Student: The target is an acetyltransferase from Bacteroidota.

Target sequence: MADKSAISSYCQVFPREPGFDGKFIMGGGSNIGDFTTIDTSDDVIIGNQVALGPYDIVYTHDHDYRADSFAAWKGGVVTGKVIIEDGAWVGARVTLLPGVTIGKRAIVAAGSVVTKSVAAGDIVGGIPAKSLIKKKS

Starting minibinder: HLTAAERNARKAKVAAEFNRRINAEFGDKAKVNLSLSGDKFLLEITPKQGFIVRADFSDETVYFRGRIPADPELDLEFKLSIN

This is the structural model for those sequences.
């Protein structure tokens, strides 16, 4: 177990929507892989012992596509913080959408698009990401 | 040799120097704060614009490089010793 924390090469951290001032917070023992981008239009909170793989994208803003604007992407801005809780492991080339929480020790398979919060201990994957643990209700 | 308390005191001094250097270089264009939560570093970044960062925090050293591509003169790289 290493308490060493790192943000690897070519990572970008900034509010992608101008005028917003969210915070990026990273706890101990956490690692962010190369070329990962963090949109701080709202808060991005990374706990302890978290790993994000390379080429991840964390979004904290979106545009209201139902707005009466000429271009679909020019609607009003909506934001949502992203929280990645202790011990979570986010694979390479994952997209996290605004407002999701990745629960404690949860695993997000590489290449996934996470559109909804992930329960603690769950393993999710795909586009959109869904549980890979075959539970029956 | 250093006790856990002495090591944490040194980490706190390193964090203070880290913050002093960041504030001197970037001012309000990117706020970066390093602090201790227990015996672990806690990193907080509030950037105003594109901010490229590399960092490595260990029990021996703190490494940081921050760059603002829109202002190439803002490129700060340093390493501080904890021990």
């Amino acid at each position: 177990m290493a308490d060493k924390s790192a943000i690897s090469s070519y990572c970008q951290v900034f509010p992608r929507e101008p005028g917003f001032d969210g915070k990026f917070i990273m706890g101990g023992g956490s690692n962010i892989g190369d070329f990962t981008t963090i949109d701080t239009s709202d808060d991005v909170i990374i706990g302890n012992q978290v790993a994000l793989g390379p080429y991840d994208i964390v979004y904290t803003h979106d545009h209201d596509y139902r707005a009466d604007s000429f271009a679909a992407w020019k609607g009003g801005v909506v934001t949502g913080k992203v929280i990645i809780e202790d011990g979570a492991w986010v694979g390479a080339r994952v997209t996290l959408l605004p407002g999701v929480t990745i629960g404690k020790r949860a695993i997000v398979a590489a290449g996934s698009v996470v559109t909804k919060s992930v329960a603690a201990g769950d393993i999710v994957g795909g586009i959109p990401a869904k549980s890979l643990i075959k539970k029956k209700s | 040799h250093l006790t856990a308390a002495e090591r944490n005191a040194r980490k706190a001094k390193v964090a203070a120097e880290f913050n002093r250097r960041i504030n001197a270089e970037f001012g309000d264009k990117a706020k970066v704060n390093l602090s201790l939560s227990g015996d672990k570093f806690l990193l907080e970044i509030t950037p105003k614009q594109g901010f490229i960062v590399r960092a490595d925090f260990s029990d021996e050293t703190v490494y940081f490089r921050g760059r603002i591509p829109a202002d190439p003169e803002l490129d700060l790289e340093f390493k501080l010793s904890i021990n």

All structures and binding effects here are computed, not measured, and may be mistaken.

What happens with K40G and I52T, in the binder's second and third strands?

Tutor: The variant ranks far worse, so the starting design remains the current lead. Binder Lys40 originally forms a salt bridge with target Asp3 and rests against Gly28, while binder Ile52 lies against target Tyr10. Glycine removes the charge and may loosen the strand, and threonine offers less nonpolar surface. The variant has no reliable predicted pose, however, and either substitution could be responsible.

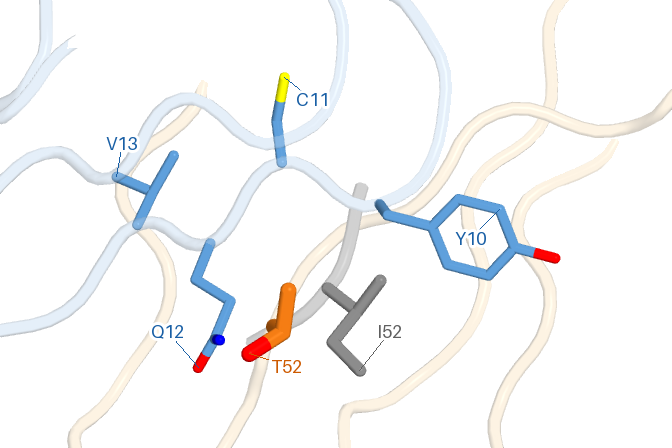
I52T laid onto the earlier pose near target Tyr10, Cys11, Gln12 and Val13, with the old side chain gray, the new one orange and target residues blue. In every panel, a dashed line is a polar contact in that particular model; the description keeps to bonds found in a majority of the models.

Student: What about F57R, further along the third strand?

Tutor: The predicted effect is strongly negative. Binder Phe57 touches target Ser5 and shares a backbone hydrogen bond with it. With arginine, the binding arrangement becomes uncertain. A plausible inference is that this site suits a nonpolar side chain better than a long, charged one.

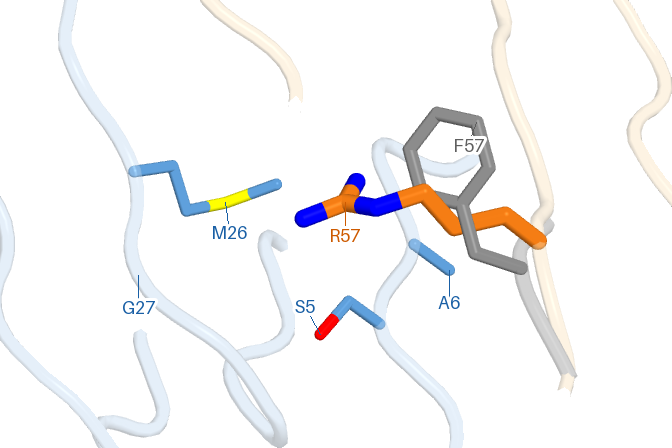
F57R with target Ser5, Ala6, Met26 and Gly27.

Student: And P47W, at the end of the second strand?

Tutor: It comes out behind in the prediction. Binder Pro47 nestles against target Val13 and Phe14, whereas the tryptophan variant cannot be placed dependably. Both residues are largely nonpolar, so the difficulty may be tryptophan's bulk or the loss of proline's backbone constraint.

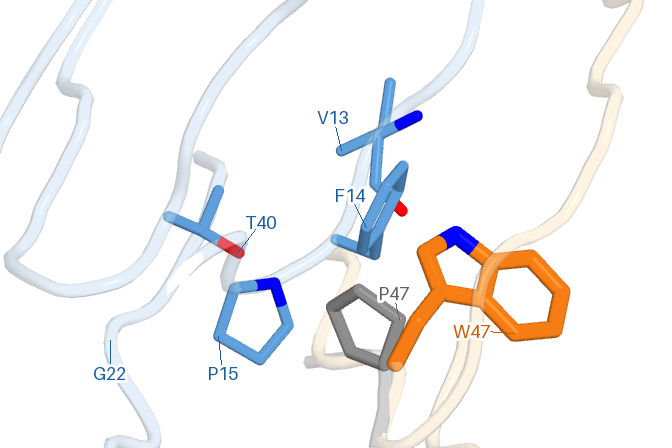
P47W with target Val13, Phe14, Pro15, Gly22 and Thr40.

Student: How does G50P fare, in the loop between those strands?

Tutor: The modelled interaction gets much stronger, and this becomes the current lead. Binder Gly50 only grazes target Phe14, but proline settles against it. Proline's ring is a good nonpolar partner for an aromatic side chain, and it may also stiffen the loop. Binder Leu42 loses its contact with target Ile25, yet the net gain belongs to this single substitution.

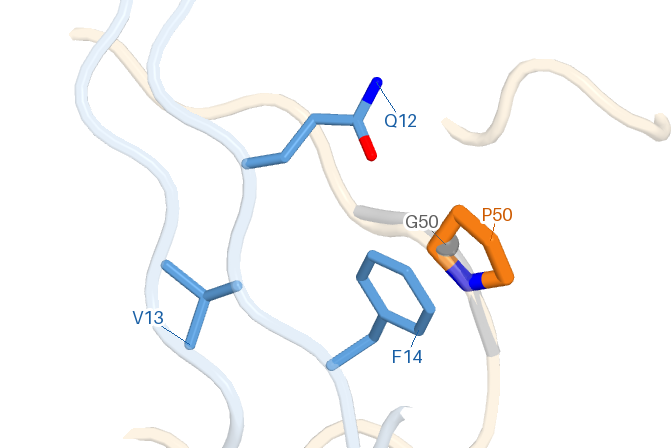
G50P with target Gln12, Val13 and Phe14.

Student: Suppose that design takes A12Q, I52T, A70D and D71V.

Tutor: It then ranks far worse, and the lead stays. Thr52 meets target Tyr10 as isoleucine does. Binder position 12, in the first helix, and loop positions 70 and 71 make no lasting target contact before or after. The contacts do not explain this drop.

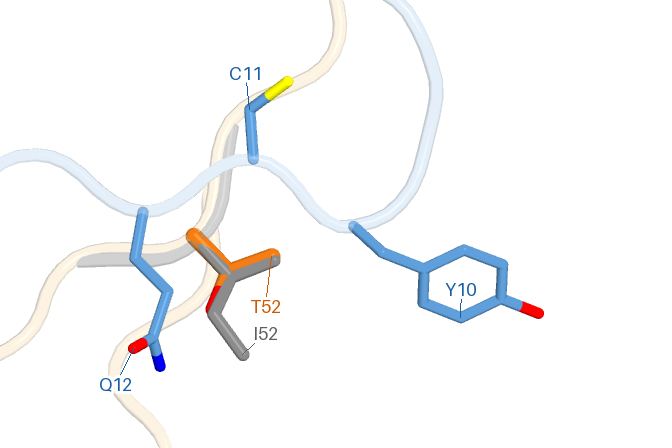
I52T with target Tyr10, Cys11 and Gln12.

Student: What do F51L and F57L do together in the third strand?

Tutor: The prediction is essentially unchanged, so neither is adopted. Binder Leu51 keeps the backbone hydrogen bond to target Val13, and Leu57 keeps both the bond and the packing with target Ser5. Binder Pro47 gains target Pro15 and Thr40, and Leu42 regains Ile25, while Arg54 slips off Ser8 and Ser9. Leucine seems an adequate nonpolar replacement for both rings.

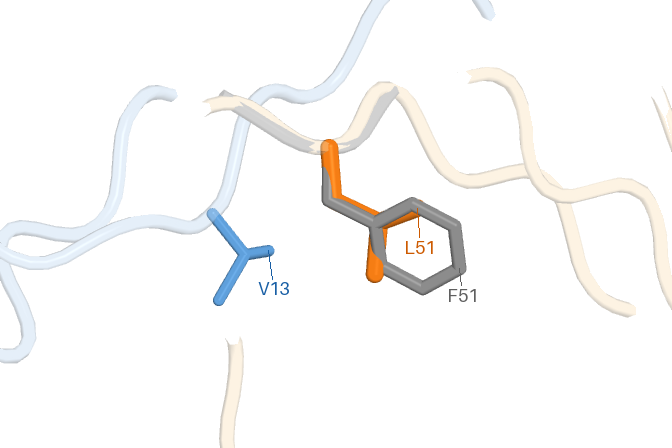
F51L with target Val13.

Student: And F51L by itself?

Tutor: It also ranks about level, leaving the lead in place. The bond to target Val13 survives, as it can when a side chain changes, because it uses backbone atoms. Binder Pro47 and Leu42 make the same gains, and Arg54 loses only target Ser8. Comparing the two variants suggests that F57L is roughly neutral too.

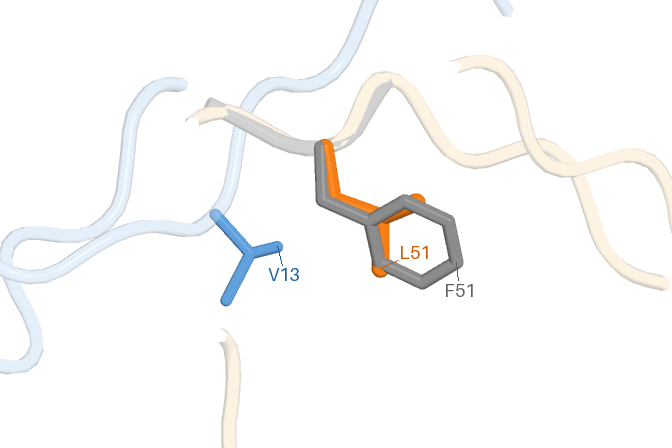
F51L beside target Val13.

Student: What follows from K40V, F41M and L42G in the second strand, with Q49W in the loop?

Tutor: The modelled interaction gets much weaker. Binder Val40 keeps contact with target Gly28 but loses Asp3, and Met41 lacks the backbone hydrogen bond that Phe41 makes to Gly28. Positions 42 and 49 only brush the target either way. Binder Pro47 gains target Pro15, and Asp59 bonds to the backbone of target Ala2, without rescuing the variant. The strand may be fraying, especially with a flexible glycine in it.

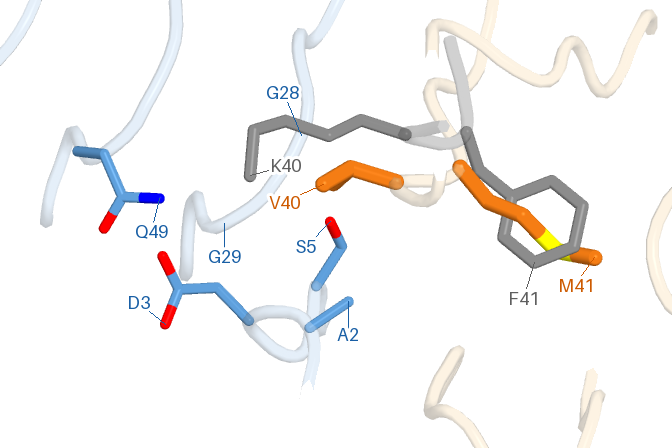
K40V and F41M with target Ala2, Asp3, Ser5, Gly28, Gly29 and Gln49.

Student: How does P47W do now that Pro50 is present?

Tutor: It falls far behind in the prediction. Binder Trp47 still reaches target Phe14 but loses the Val13 contact that proline has. Tryptophan fares poorly in both backgrounds, which suggests that a compact ring fits this nonpolar patch better.

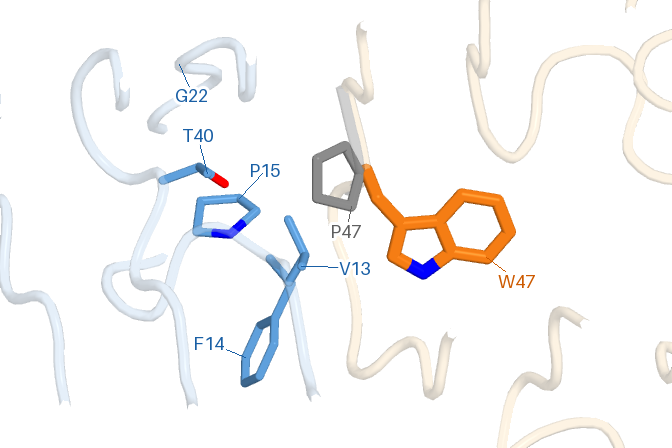
P47W beside target Val13, Phe14, Pro15, Gly22 and Thr40.

Student: What about I45L and S58V, one in each of those strands?

Tutor: Their predicted effect is negative. Binder Leu45 preserves isoleucine's packing and backbone bond with target Phe24. Val58 rests on target Lys4, which serine hardly reaches, and binder Leu42 regains target Ile25. These contacts do not account for the decline. Isoleucine's branching near the backbone may suit the strand better, but that substitution is not isolated.

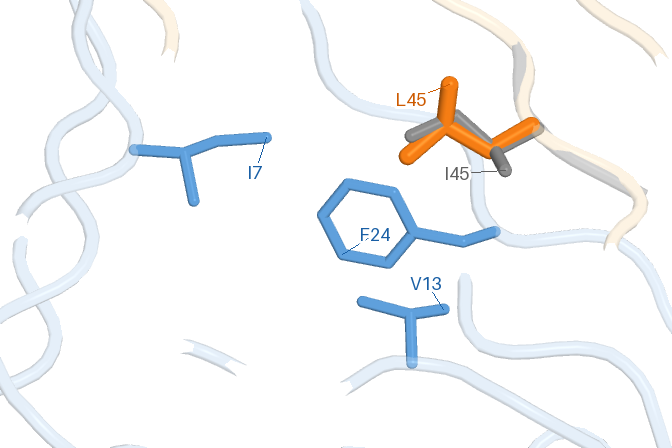
I45L with target Ile7, Val13 and Phe24.

Student: And the combination of F41Y, L42I, E44S and F51H?

Tutor: That ranks far worse. The binder shifts, and none of the four strand positions keeps a stable target contact. The backbone bonds from position 41 to target Gly28 and from 51 to Val13 disappear, as does Glu44's packing against target Ile25. Binder Arg54 and Phe57 also lose target Ser8 and Ser5. Added polarity at 41 or 51 could disturb the strand pairing, though no single cause is established.

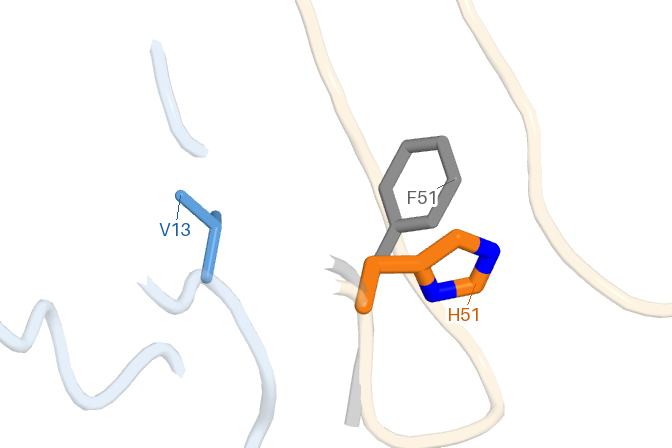
F51H with target Val13.

Student: What happens with K48R in the loop and E44F, R54A and A55L in the strands?

Tutor: The predicted effect is sharply negative. Binder Phe44 retains target Ile25, Arg48 gains a salt bridge to target Asp21, and Leu55 adds packing against target Ile7 to its backbone bond. Binder Pro47 also reaches target Pro15. However, Ala54 largely gives up arginine's contacts with target Ser8 and Ser9, and binder Lys40 leaves target Gly28. Those losses, or crowding by leucine, may outweigh the additions.

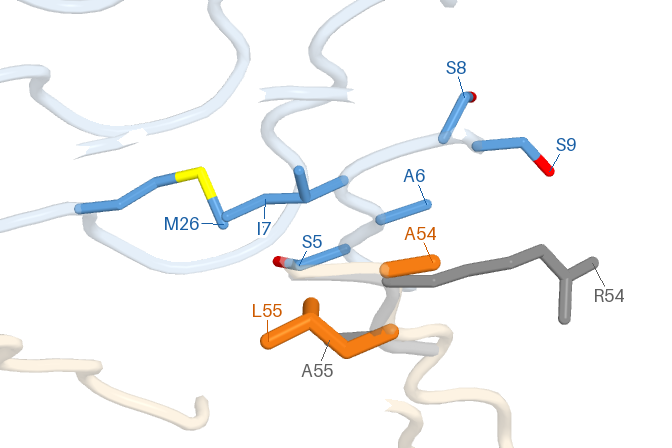
A55L and R54A with target Ser5, Ala6, Ile7, Ser8, Ser9 and Met26.

Student: How about I45T with F57I?

Tutor: The modelled interaction gets weaker. Binder Thr45 keeps both kinds of contact with target Phe24, though it brings a polar hydroxyl to a nonpolar neighbour. Ile57 keeps the backbone bond to target Ser5 but no longer packs there. Binder Leu42 gains target Ile25 while Lys40 loses Gly28. Since leucine preserves the Ser5 packing, shape may matter at 57 as well as hydrophobicity.

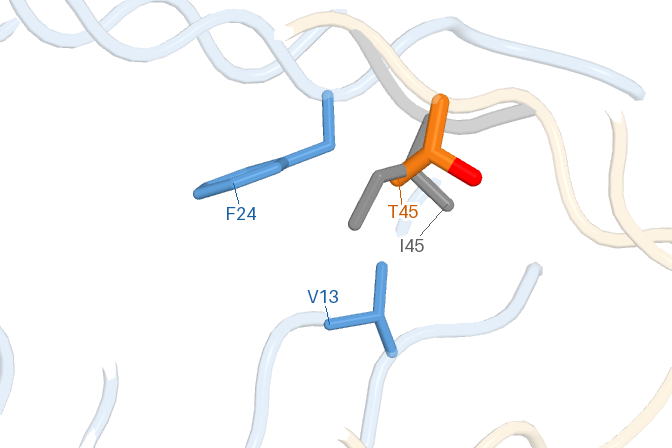
I45T with target Val13 and Phe24.

Student: What do D56V in the third strand and E73G in a loop give?

Tutor: This variant comes out ahead in the prediction and becomes the current lead. Binder Asp56 forms a salt bridge with target Lys4, and valine trades it for packing against the same residue. Lysine has a long hydrocarbon stem that can accommodate a nonpolar partner, and valine favors strands. Position 73 has no persistent target contact in either form, but the credit belongs to the pair.

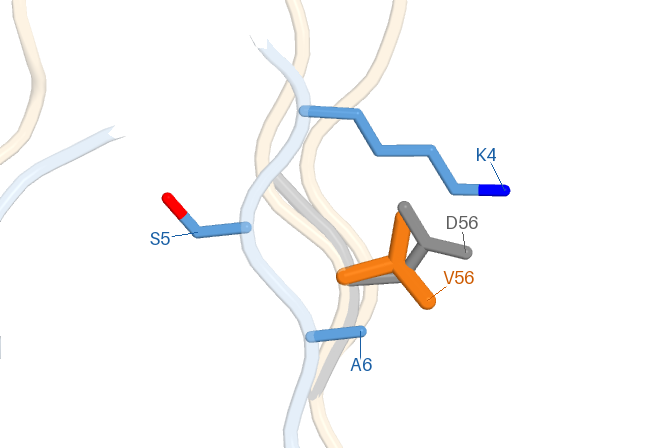
D56V with target Lys4, Ser5 and Ala6.

Student: From there, what about L43W and F51Y?

Tutor: The result ranks much worse, so neither is kept. Binder Trp43 retains the backbone bond to target Met26 and adds contacts with Ile7 and Phe24, while Tyr51 stays bonded to target Val13. Binder Pro47 gains target Pro15, and Ile52 loses Gln12. Despite its extra contacts, tryptophan may crowd the interface, or tyrosine's hydroxyl may be poorly accommodated.

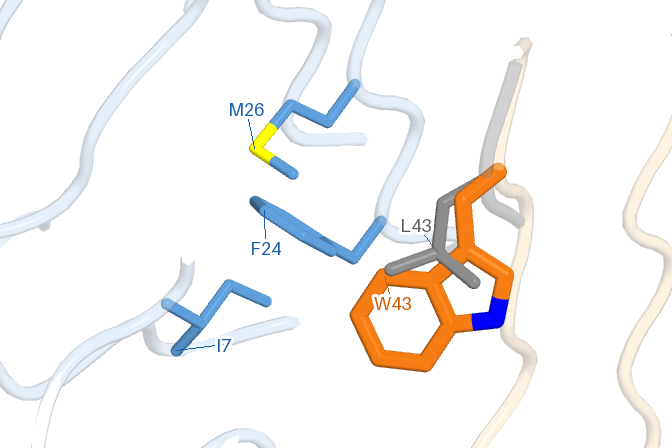
L43W with target Ile7, Phe24 and Met26.

Student: And I22F in the first helix, together with F51L, I52A and F57L?

Tutor: The predicted effect is positive, and all four pass into the current lead. Both leucines keep their backbone bonds, and Leu57 still lies against target Ser5. Binder Ala52 gives up isoleucine's packing on target Tyr10 and Gln12, so those contacts appear dispensable. Meanwhile, binder Pro47 gains target Pro15 and Thr40, and Ala55 gains Ile7. Position 22 stays clear of the target. As the leucines are neutral earlier, I22F or I52A may help the binder settle, but neither is tested alone.

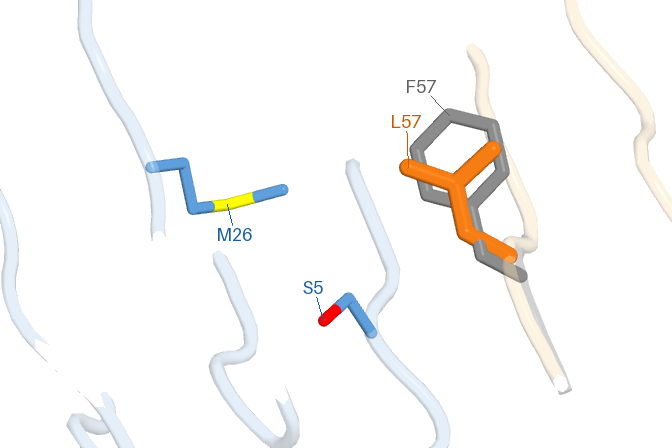
F57L with target Ser5 and Met26.

Student: What comes of L43N, R54Q and L57I in the strands, plus P69S in a loop?

Tutor: It lands far behind in the prediction, with no trustworthy pose. In the lead, binder Leu43 bonds to the backbone of target Met26, Arg54 touches Ser9, Leu57 pairs with Ser5, and Pro69 just skims Gln12. Asparagine is polar and less suited to strands, so it may unsettle position 43, although the other substitutions could contribute.

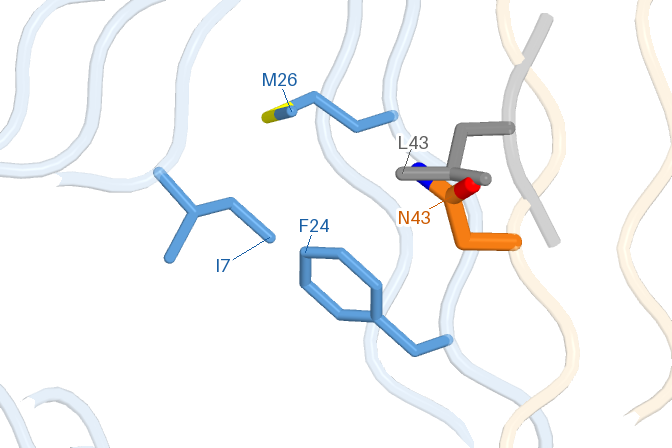
L43N with target Ile7, Phe24 and Met26.

Student: And T46N, K48P, Q49Y and V56G?

Tutor: The variant ranks far worse, again without a convincing placement. In the lead, binder Thr46 rests against target Asp21 and Lys23, Lys48 forms a salt bridge with Asp21, and Val56 meets Lys4. Gln49 makes only glancing contact. Proline removes the charge at 48 and glycine the side chain at 56, while asparagine and glycine both favor strands less than the residues they replace. Any of these might matter.

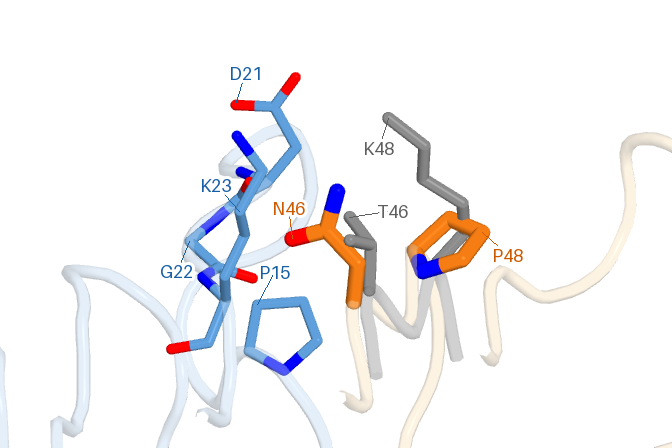
T46N and K48P laid onto the earlier pose near target Pro15, Asp21, Gly22 and Lys23.

Student: Which design is best overall?

Tutor: The one carrying I22F, G50P, F51L, I52A, D56V, F57L and E73G. It ranks far better than the start, and its interface is predicted with confidence.

Final sequence: HLTAAERNARKAKVAAEFNRRFNAEFGDKAKVNLSLSGDKFLLEITPKQPLAVRAVLSDETVYFRGRIPADPGLDLEFKLSIN

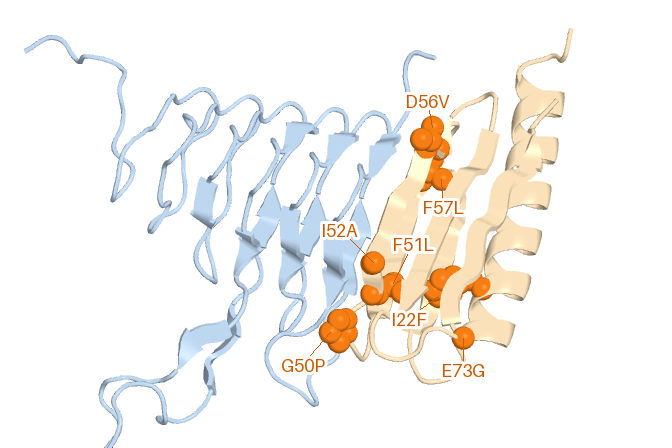
The whole final complex, with the target pale blue, the binder pale orange and side chains that differ from the start as orange spheres.

Student: So what does this target want from a binder?

Tutor: The predictions favor two binder strands paired with the target's backbone. Binder positions 41, 43 and 45 bond to target Gly28, Met26 and Phe24, while 51, 53, 55 and 57 bond to Val13, Cys11, Ile7 and Ser5. The favored side chains there are nonpolar: Phe41, Leu43, Ile45, Val53, a small Ala55, and leucine or phenylalanine at 51 and 57.

The clearest support is for compact prolines at binder 47 and 50, against target Phe14. The best design also sets Val56 against target Lys4, keeps Lys40 and Arg54 near target Asp3 and Ser9, and has salt bridges from Glu44 and Lys48 to target Lys23 and Asp21, though none of these is tested alone.

The predictions argue against tryptophan at 47 and arginine at 57. Less certainly, since the evidence comes from combined substitutions, they disfavor glycine within the strands, polar residues at 43, 45 and 51, and extra bulk at 43 and 55.